# Mutating a minibinder against a MarR family regulator

The binder covers a largely helical surface of an Actinomycetes MarR family transcriptional regulator, where nonpolar side chains lie among several arginines. Computation, not measurement, supplies every structure and every verdict on binding.

Target: MRSLTDTTTDQAPADPGADDDSLATQPIGYWSGVVHAAVTRHLRDAMARIDVTQPQYWVLNRVNGGPVAPSREEVVIQLTPLADGPHEIARVVDQLLHRGWLRIDAGQRLQLTDAGEAARLRLRESVTELRAVVHEGISDEEYVAALKVLRRMVANVGDNEGS

Starting binder: MRPRPGESPGEQLDREFPEHLAAHVAARNRLAAVEAAGGPGAPAEIKRLKKRAFDLKLQIAYRV

A model of the two together, with the target as the first chain:
């Protein structure tokens, strides 16, 4: 008996979600909002500690990860569809050049400097640590099941990407 | 994608980023081509490609 109306309280909590009947009555809107706020705050705080933005990380990764060093134009074209506005990636490339995290080589291609690679690795470490904290105690199967449910609810209310 | 044997979480991110970005670029290029060509199957294919591009965008973002 795990109802709040029960007087039996001497048993240690085994699992906050163990009473499936109680959980089935709780509203998704409340819990999805709580999770969104908590995870978003955690991410924002982690990024603020290292003074880097997600688009900056995308640019550093694109320069690091391609089969050949990209031009500025290639980076802007490939990443702008991910960004919030048409000029954001170009501004970010210029910011990273100004910070000395990128340089332009003789072939007009972007290269990571030593400082840029160090910054990229710090960011990578922060992202993996952030994920580990958020996912602690959650199996891949549980995570996938939760996302399938959320994506289905979005589809049911007609908020699909295809509209 | 699953980690490879001996691969750290950070190394997995480094491997997956260019793969997901290339797939996103390809999906957007295909989307533009279908939009330009039109035809009776275009609405369904556009919907599928928009969904694929969105899913790949999520894979490129920080995984939390």
């Amino acid at each position: 008996m795990r109802s709040l109306t029960d007087t039996t309280t001497d048993q240690a909590p085994a699992d906050p979600g163990a009473d499936d009947d109680s959980l089935a009555t709780q509203p998704i809107g409340y819990w999805s909002g709580v999770v969104h706020a908590a995870v978003t705050r955690h991410l924002r705080d982690a990024m603020a500690r290292i003074d880097v933005t997600q688009p900056q990380y995308w640019v550093l990764n694109r320069v690091n990860g391609g089969p050949v060093a990209p031009s500025r134009e290639e980076v802007v074209i490939q990443l702008t569809p991910l960004a919030d506005g048409p000029h954001e990636i170009a501004r970010v490339v210029d910011q990273l050049l100004h910070r000395g995290w990128l340089r332009i080589d003789a072939g007009q291609r972007l290269q990571l400097t030593d400082a840029g690679e160090a910054a990229r690795l710090r960011l990578r470490e922060s992202v993996t640590e952030l994920r580990a904290v958020v996912h602690e105690g959650i199996s891949d199967e549980e995570y996938v099941a939760a996302l399938k449910v959320l994506r289905r609810m979005v589809a049911n209310v007609g908020d699909n990407e295809g509209s | 994608m699953r980690p490879r044997p001996g691969e750290s979480p950070g190394e997995q991110l480094d491997r997956e980023f260019p793969e997901h970005l290339a797939a996103h670029v390809a999906a957007r290029n295909r989307l533009a081509a279908v939009e330009a060509a039109g035809g009776p199957g275009a609405p369904a294919e556009i919907k599928r490609l928009k969904k694929r591009a969105f899913d790949l965008k999520l894979q490129i973002a920080y995984r939390v």

Each design mutates the best design so far, initially this two-helix binder, and is compared with it. Mutated residues always belong to the binder.

## Arginine in place of Ile60, glutamine in place of Arg63

Q: What follows from changing the second helix and the tail together?

A: The design ranks far lower, with no reliable pose. Originally, Ile60 rests against target Leu82, and Arg63 sits near the similarly charged target Arg131. Any relief from repulsion may be outweighed by putting charge beside a leucine, but neither mutation is isolated.

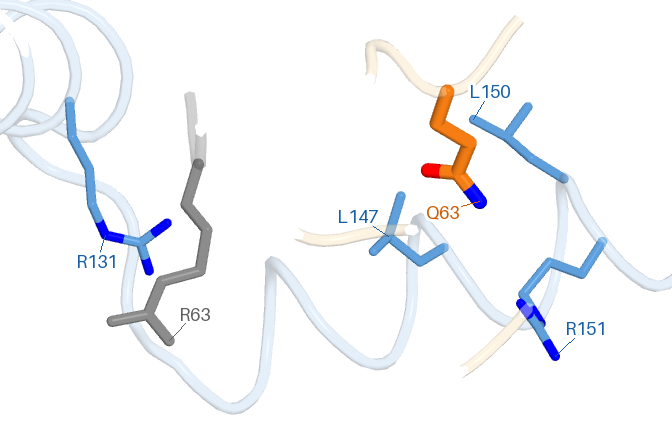
Gln63 (orange) and the old arginine (gray), overlaid on the earlier pose near target Arg131 (blue). These views use one predicted model apiece and draw its polar contacts as dashes; only those that persist from model to model count as bonds in the text.

## Tyrosine in place of Phe54

Q: Does a hydroxyl on this second-helix ring matter?

A: The ranking holds about level. Neither ring touches the target consistently, so the hydroxyl apparently lacks a partner.

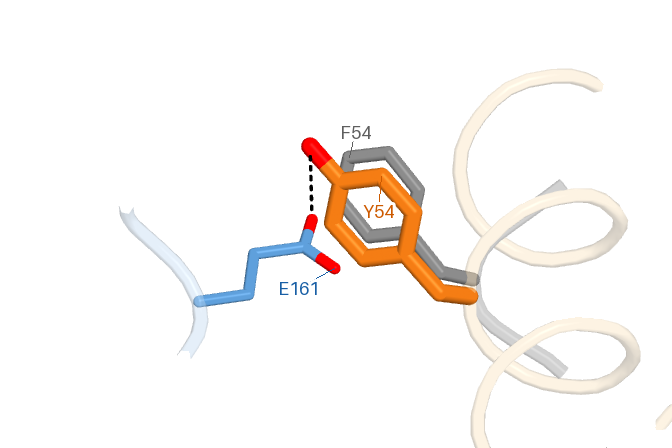
Tyrosine replacing Phe54, with target Glu161.

## Isoleucine in place of Lys50

Q: What does removing this second-helix charge do?

A: Predicted binding is essentially unchanged. Neither lysine nor isoleucine makes a lasting target contact.

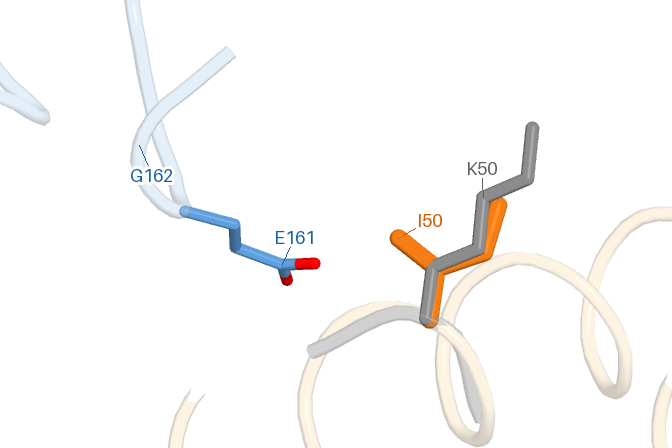
Isoleucine replacing Lys50, with target Glu161 and Gly162.

## Tyrosine in place of Gly10, tryptophan in place of Leu13

Q: How do two aromatics fare on the first helix?

A: The modelled interface deteriorates sharply, and the binder's placement becomes uncertain. Gly10 originally grazes target Arg124 and Thr128, while Leu13 meets target Val127. One or both rings may crowd this close approach.

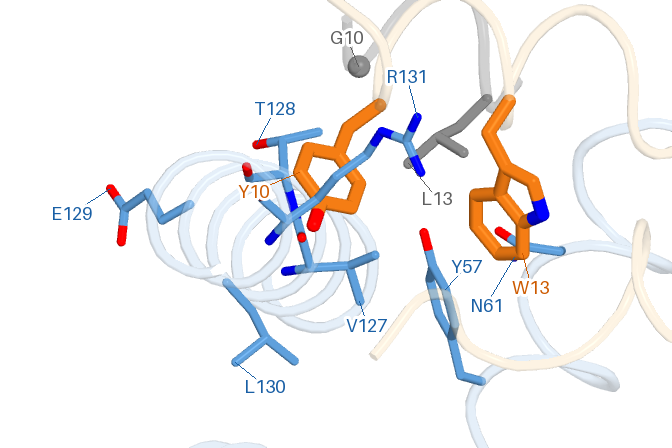
Tyr10 and Trp13 overlaid on the earlier pose, near target Val127 and Thr128.

## Threonine in place of Ile60, phenylalanine in place of Tyr62

Q: What happens when both side chains shrink?

A: The design ranks about the same. Thr60 only brushes target Leu82 and Trp58. In the tail, Phe62 keeps target Leu43 and Gln54 as neighbours, trading Met47 and a backbone hydrogen bond to Gln54 for Val127 and Leu130. New nonpolar contacts may offset the losses.

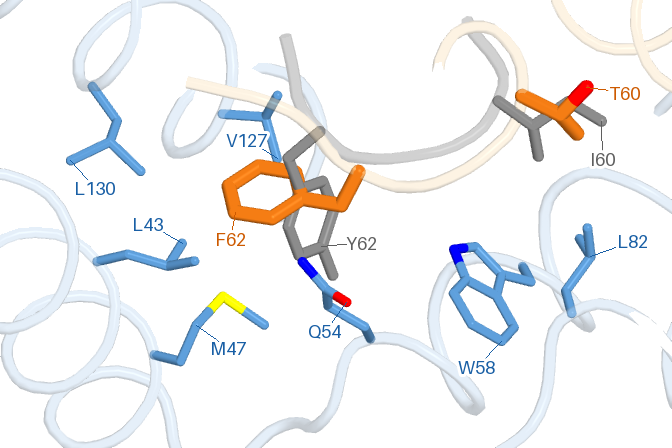
Thr60 and Phe62, with target Leu43, Gln54, Leu82 and Val127.

## Methionine in place of Phe17, arginine in place of Lys57

Q: How does one mutation in each helix play out?

A: The pair is predicted to weaken binding greatly, leaving no dependable pose. Phe17 originally nestles against target Trp58, Asn61 and Arg62, and Lys57 against target Leu82. Flexible methionine may substitute poorly for a flat ring, though Arg57 could contribute.

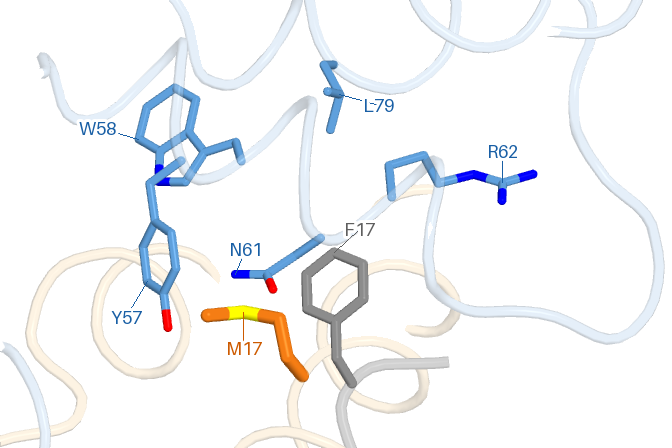
Methionine replacing Phe17, with target Trp58, Asn61 and Arg62.

## Threonine in place of Phe17, histidine in place of Ala61

Q: What if position 17 loses a ring and position 61 gains one?

A: The ranking drops steeply. His61, on the second helix, leans on target Trp58, which alanine only skims. However, Thr17 keeps none of phenylalanine's contacts, and binder Val64 leaves target Val39. The missing phenylalanine is a plausible cause.

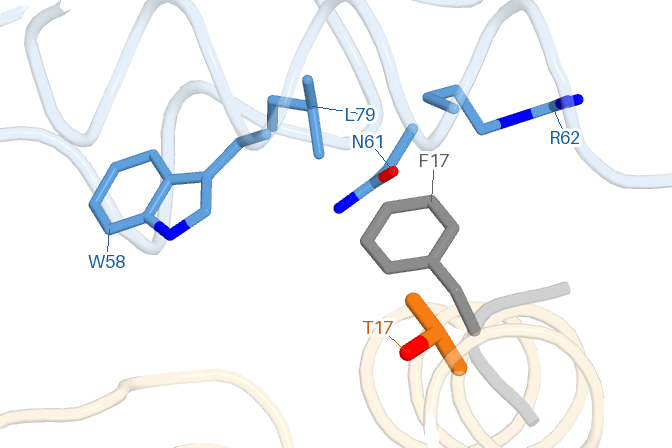
Threonine replacing Phe17, with target Trp58, Asn61 and Arg62.

## Isoleucine in place of Asp55

Q: What comes of making this second-helix acid nonpolar?

A: The modelled interface is about as good. A faint contact with target Arg151 disappears, as does that arginine's proximity to binder Lys51. Binder Glu16 gains a salt bridge to target Arg131, while binder Leu21 and Val64 lose some packing. These shifts may cancel.

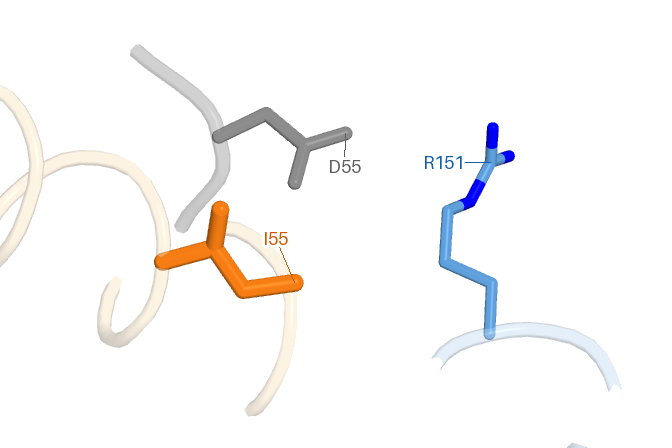
Isoleucine replacing Asp55, with target Arg151.

## Leucine in place of Pro9

Q: How does a longer side chain fare early in the first helix?

A: It ranks lower. Leucine keeps proline's contact with target Thr128 and adds Arg131, while binder Tyr62 gains a hydrogen bond to the backbone of target Gln54. The contacts do not explain the decline.

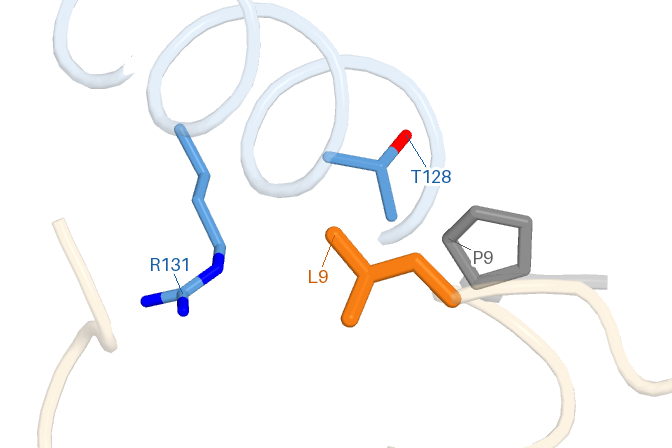
Leucine replacing Pro9, with target Thr128 and Arg131.

## Alanine in place of Pro9, phenylalanine in place of Tyr62

Q: What results from trimming both positions?

A: Predicted binding stays much the same. Ala9 still meets target Thr128. Phe62 retains tyrosine's contacts and adds target Tyr57 and Val127, and binder Ile60 reaches target Trp58. The tyrosine hydroxyl again looks dispensable.

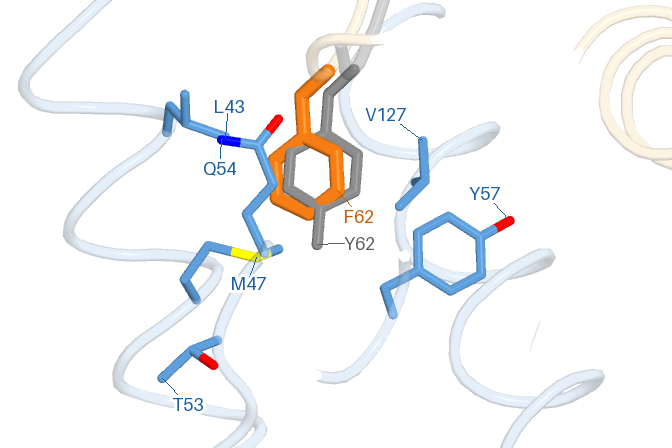
Phenylalanine replacing Tyr62, with target Leu43, Met47, Gln54 and Tyr57.

## Valine in place of Lys57, serine in place of Val64

Q: What if the second helix gains a valine and the tail loses one?

A: The modelled interface deteriorates markedly. Val57 preserves the contact with target Leu82, but Ser64 makes only glancing contacts where valine fits against target Val39, Leu130 and Val134. Small, polar serine probably suits that greasy patch poorly, although Val57 may share responsibility.

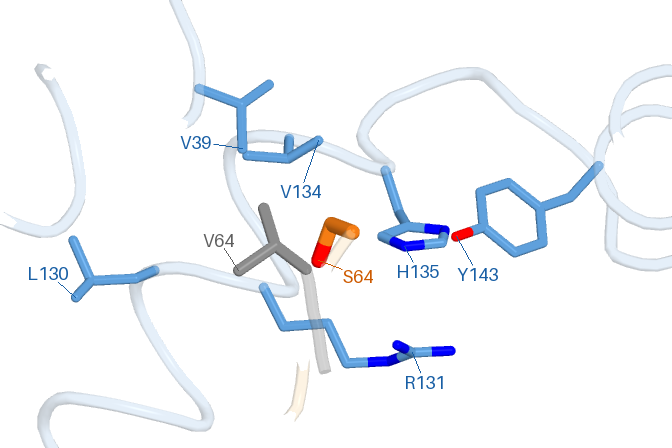
Serine replacing Val64, with target Val39, Leu130 and Val134.

## Leucine in place of Phe17, isoleucine in place of Arg63

Q: How do branched nonpolar residues fare at these sites?

A: This design ranks far lower and finds no convincing pose. Isoleucine removes the positive charge near target Arg131, but leucine removes the ring beside target Trp58. Every Phe17 replacement tried accompanies a large drop, though always with a second mutation.

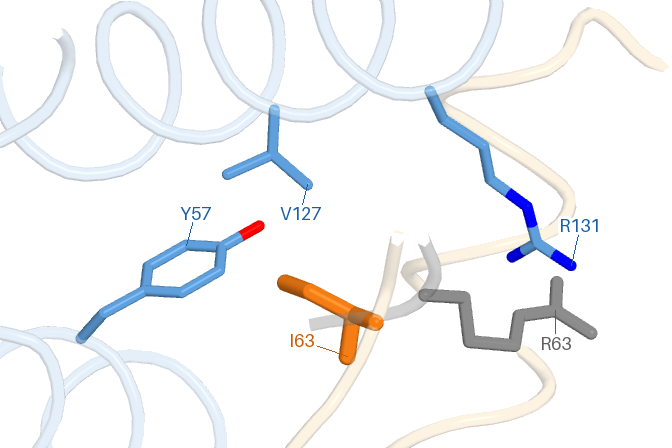
Isoleucine replacing Arg63, with target Tyr57, Val127 and Arg131.

## Tyrosine in place of Asp55

Q: Does an aromatic at this position make a difference?

A: The ranking hardly moves. Tyrosine makes no persistent contact, and target Arg151 no longer neighbours position 55 or binder Lys51. The site appears peripheral.

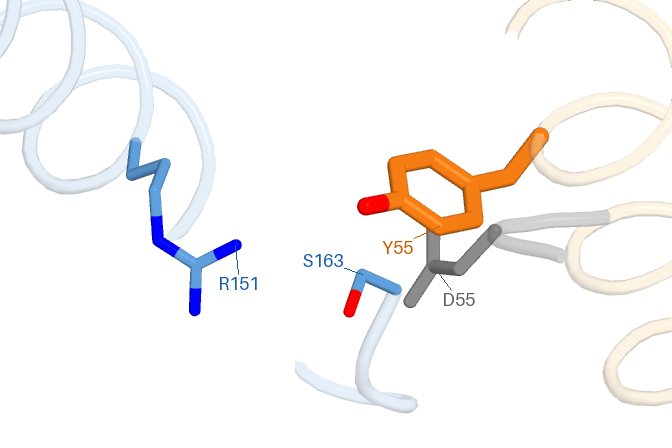
Tyrosine replacing Asp55, with target Arg151 and Ser163.

## Lysine in place of His24, tryptophan in place of Phe54

Q: What do an added charge and a larger ring bring?

A: Binding is predicted to weaken severely, with no trustworthy pose. His24, on the first helix, originally lies against target Leu82, while Phe54 has no regular partner. Charge beside the leucine may be unfavourable, but tryptophan's bulk could also matter.

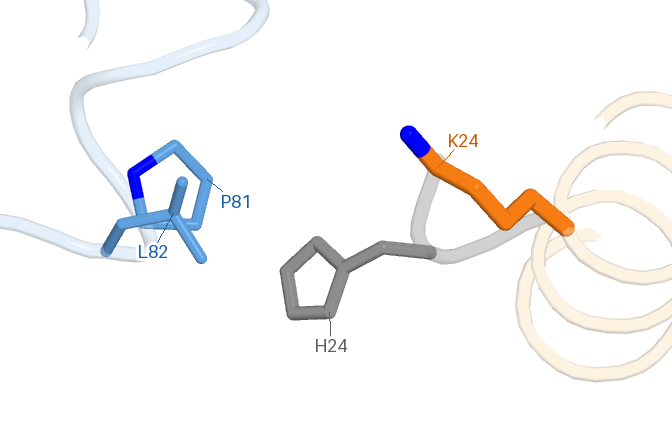
Lys24 overlaid on the earlier pose, near target Pro81 and Leu82.

## Proline in place of Arg63

Q: What does proline do in the tail?

A: It is predicted to strengthen binding, and this becomes the best design so far. Pro63 settles against target Leu43 and Val127, and its backbone hydrogen-bonds to target Arg131, previously a like-charged neighbour. That arginine also forms a salt bridge with binder Glu16, and binder Leu13 gains target Arg124.

Charge removal and a stiffer tail probably help. Glutamine and isoleucine also remove the charge, but their companion mutations may mask any benefit.

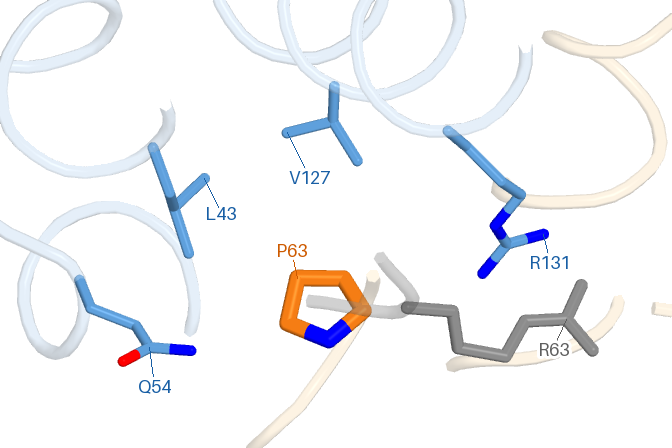
Proline replacing Arg63, with target Leu43, Val127 and Arg131.

## Lysine in place of His20, leucine in place of Ala61

Q: With Pro63 retained, what does this pair do?

A: The modelled interface improves, and both mutations carry forward. Position 20, on the first helix, has no stable target contact before or after. Leu61 keeps the backbone hydrogen bond to target Gln54 and adds packing on Trp58, whose broad ring suits a nonpolar partner.

Binder Met1, Lys51 and Tyr62 gain target Tyr143, Glu161 and His36, respectively. Binder Gly10 loses a hydrogen bond to target Arg124, and Pro63 leaves target Val127. Neither mutation alone can be credited.

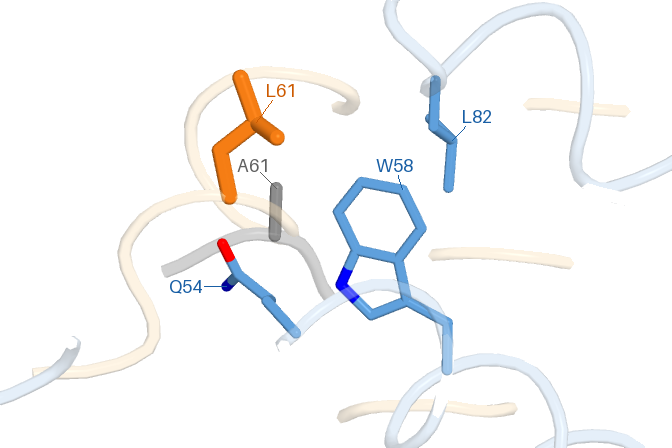
Leucine replacing Ala61, with target Gln54, Trp58 and Leu82.

## Glutamate in place of Leu61

Q: How does an acid compare here?

A: It ranks about equally, so leucine stays. The backbone bond to target Gln54 survives, the Trp58 packing goes, and binder Pro63 regains target Val127. Leucine's packing therefore seems optional.

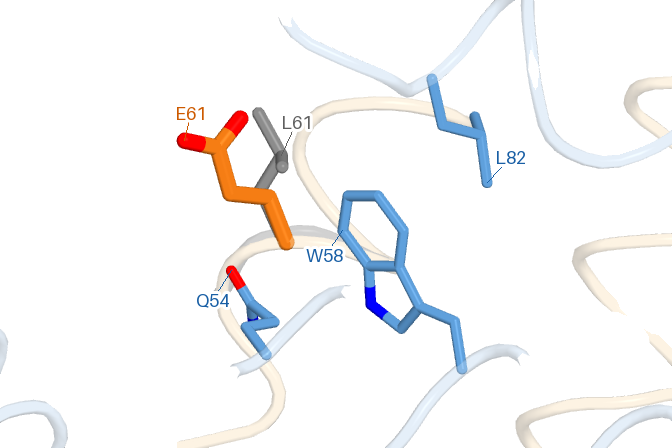
Glutamate replacing Leu61, with target Gln54 and Trp58.

## Leucine in place of Ile60, asparagine in place of Leu61

Q: What follows from altering these neighbours together?

A: The design ranks lower. Asn61 keeps leucine's contacts, while Leu60 holds target Leu82 but trades packing on Trp58 for a backbone hydrogen bond. Binder Gly10 regains its bond to target Arg124. However, binder Leu13 and Glu16 lose target Arg131, Met1 loses target Tyr143, and Lys51 approaches the positive target Arg151. These scattered changes may explain the decline.

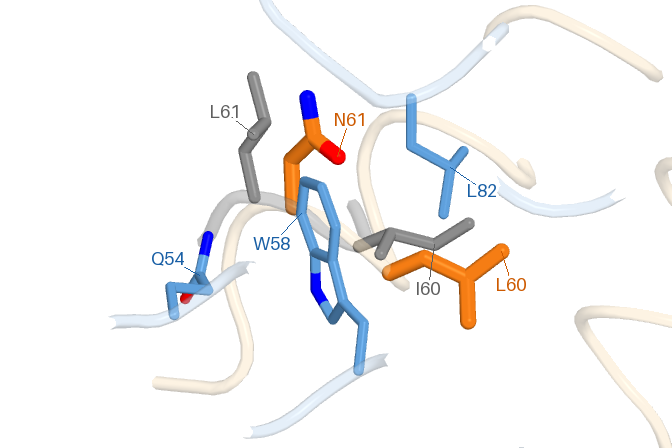
Leu60 and Asn61, with target Gln54, Trp58 and Leu82.

## What the target wants

The best design overall carries Lys20, Leu61 and Pro63. It ranks far higher than the start, with a confidently predicted interface.

Final binder: MRPRPGESPGEQLDREFPEKLAAHVAARNRLAAVEAAGGPGAPAEIKRLKKRAFDLKLQILYPV

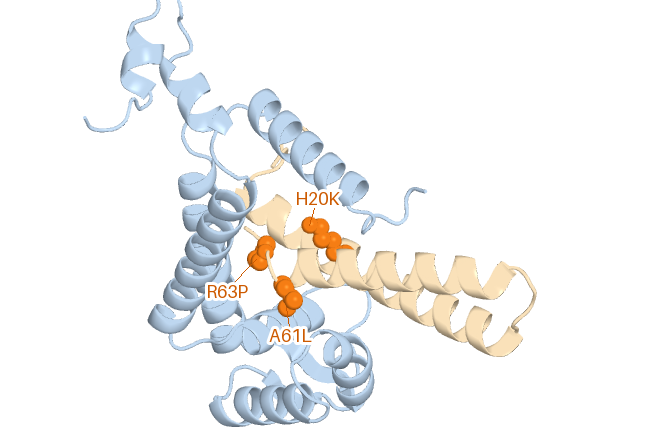
The final complex, with the target pale blue, the binder pale orange and mutated side chains as orange spheres.

The predictions favor an aromatic ring at binder position 17 against target Trp58, Asn61 and Arg62, and a nonpolar residue at 64 against target Val39, Leu130 and Val134, though both inferences rest on paired mutations. Proline at 63 has the clearest support. Binder Leu13 and Ile60 supply packing, and the acids Asp14 and Glu16 complement target Arg120, Arg124 and Arg131.

Binder position 62 accepts tyrosine or phenylalanine, 61 accepts leucine or glutamate, and 50 and 55 appear tolerant. The predictions argue against leucine at 9 and arginine at 63 and, less certainly, against bulky rings at 10 and 13 or new positive charge at 24 and 60 beside target Leu82.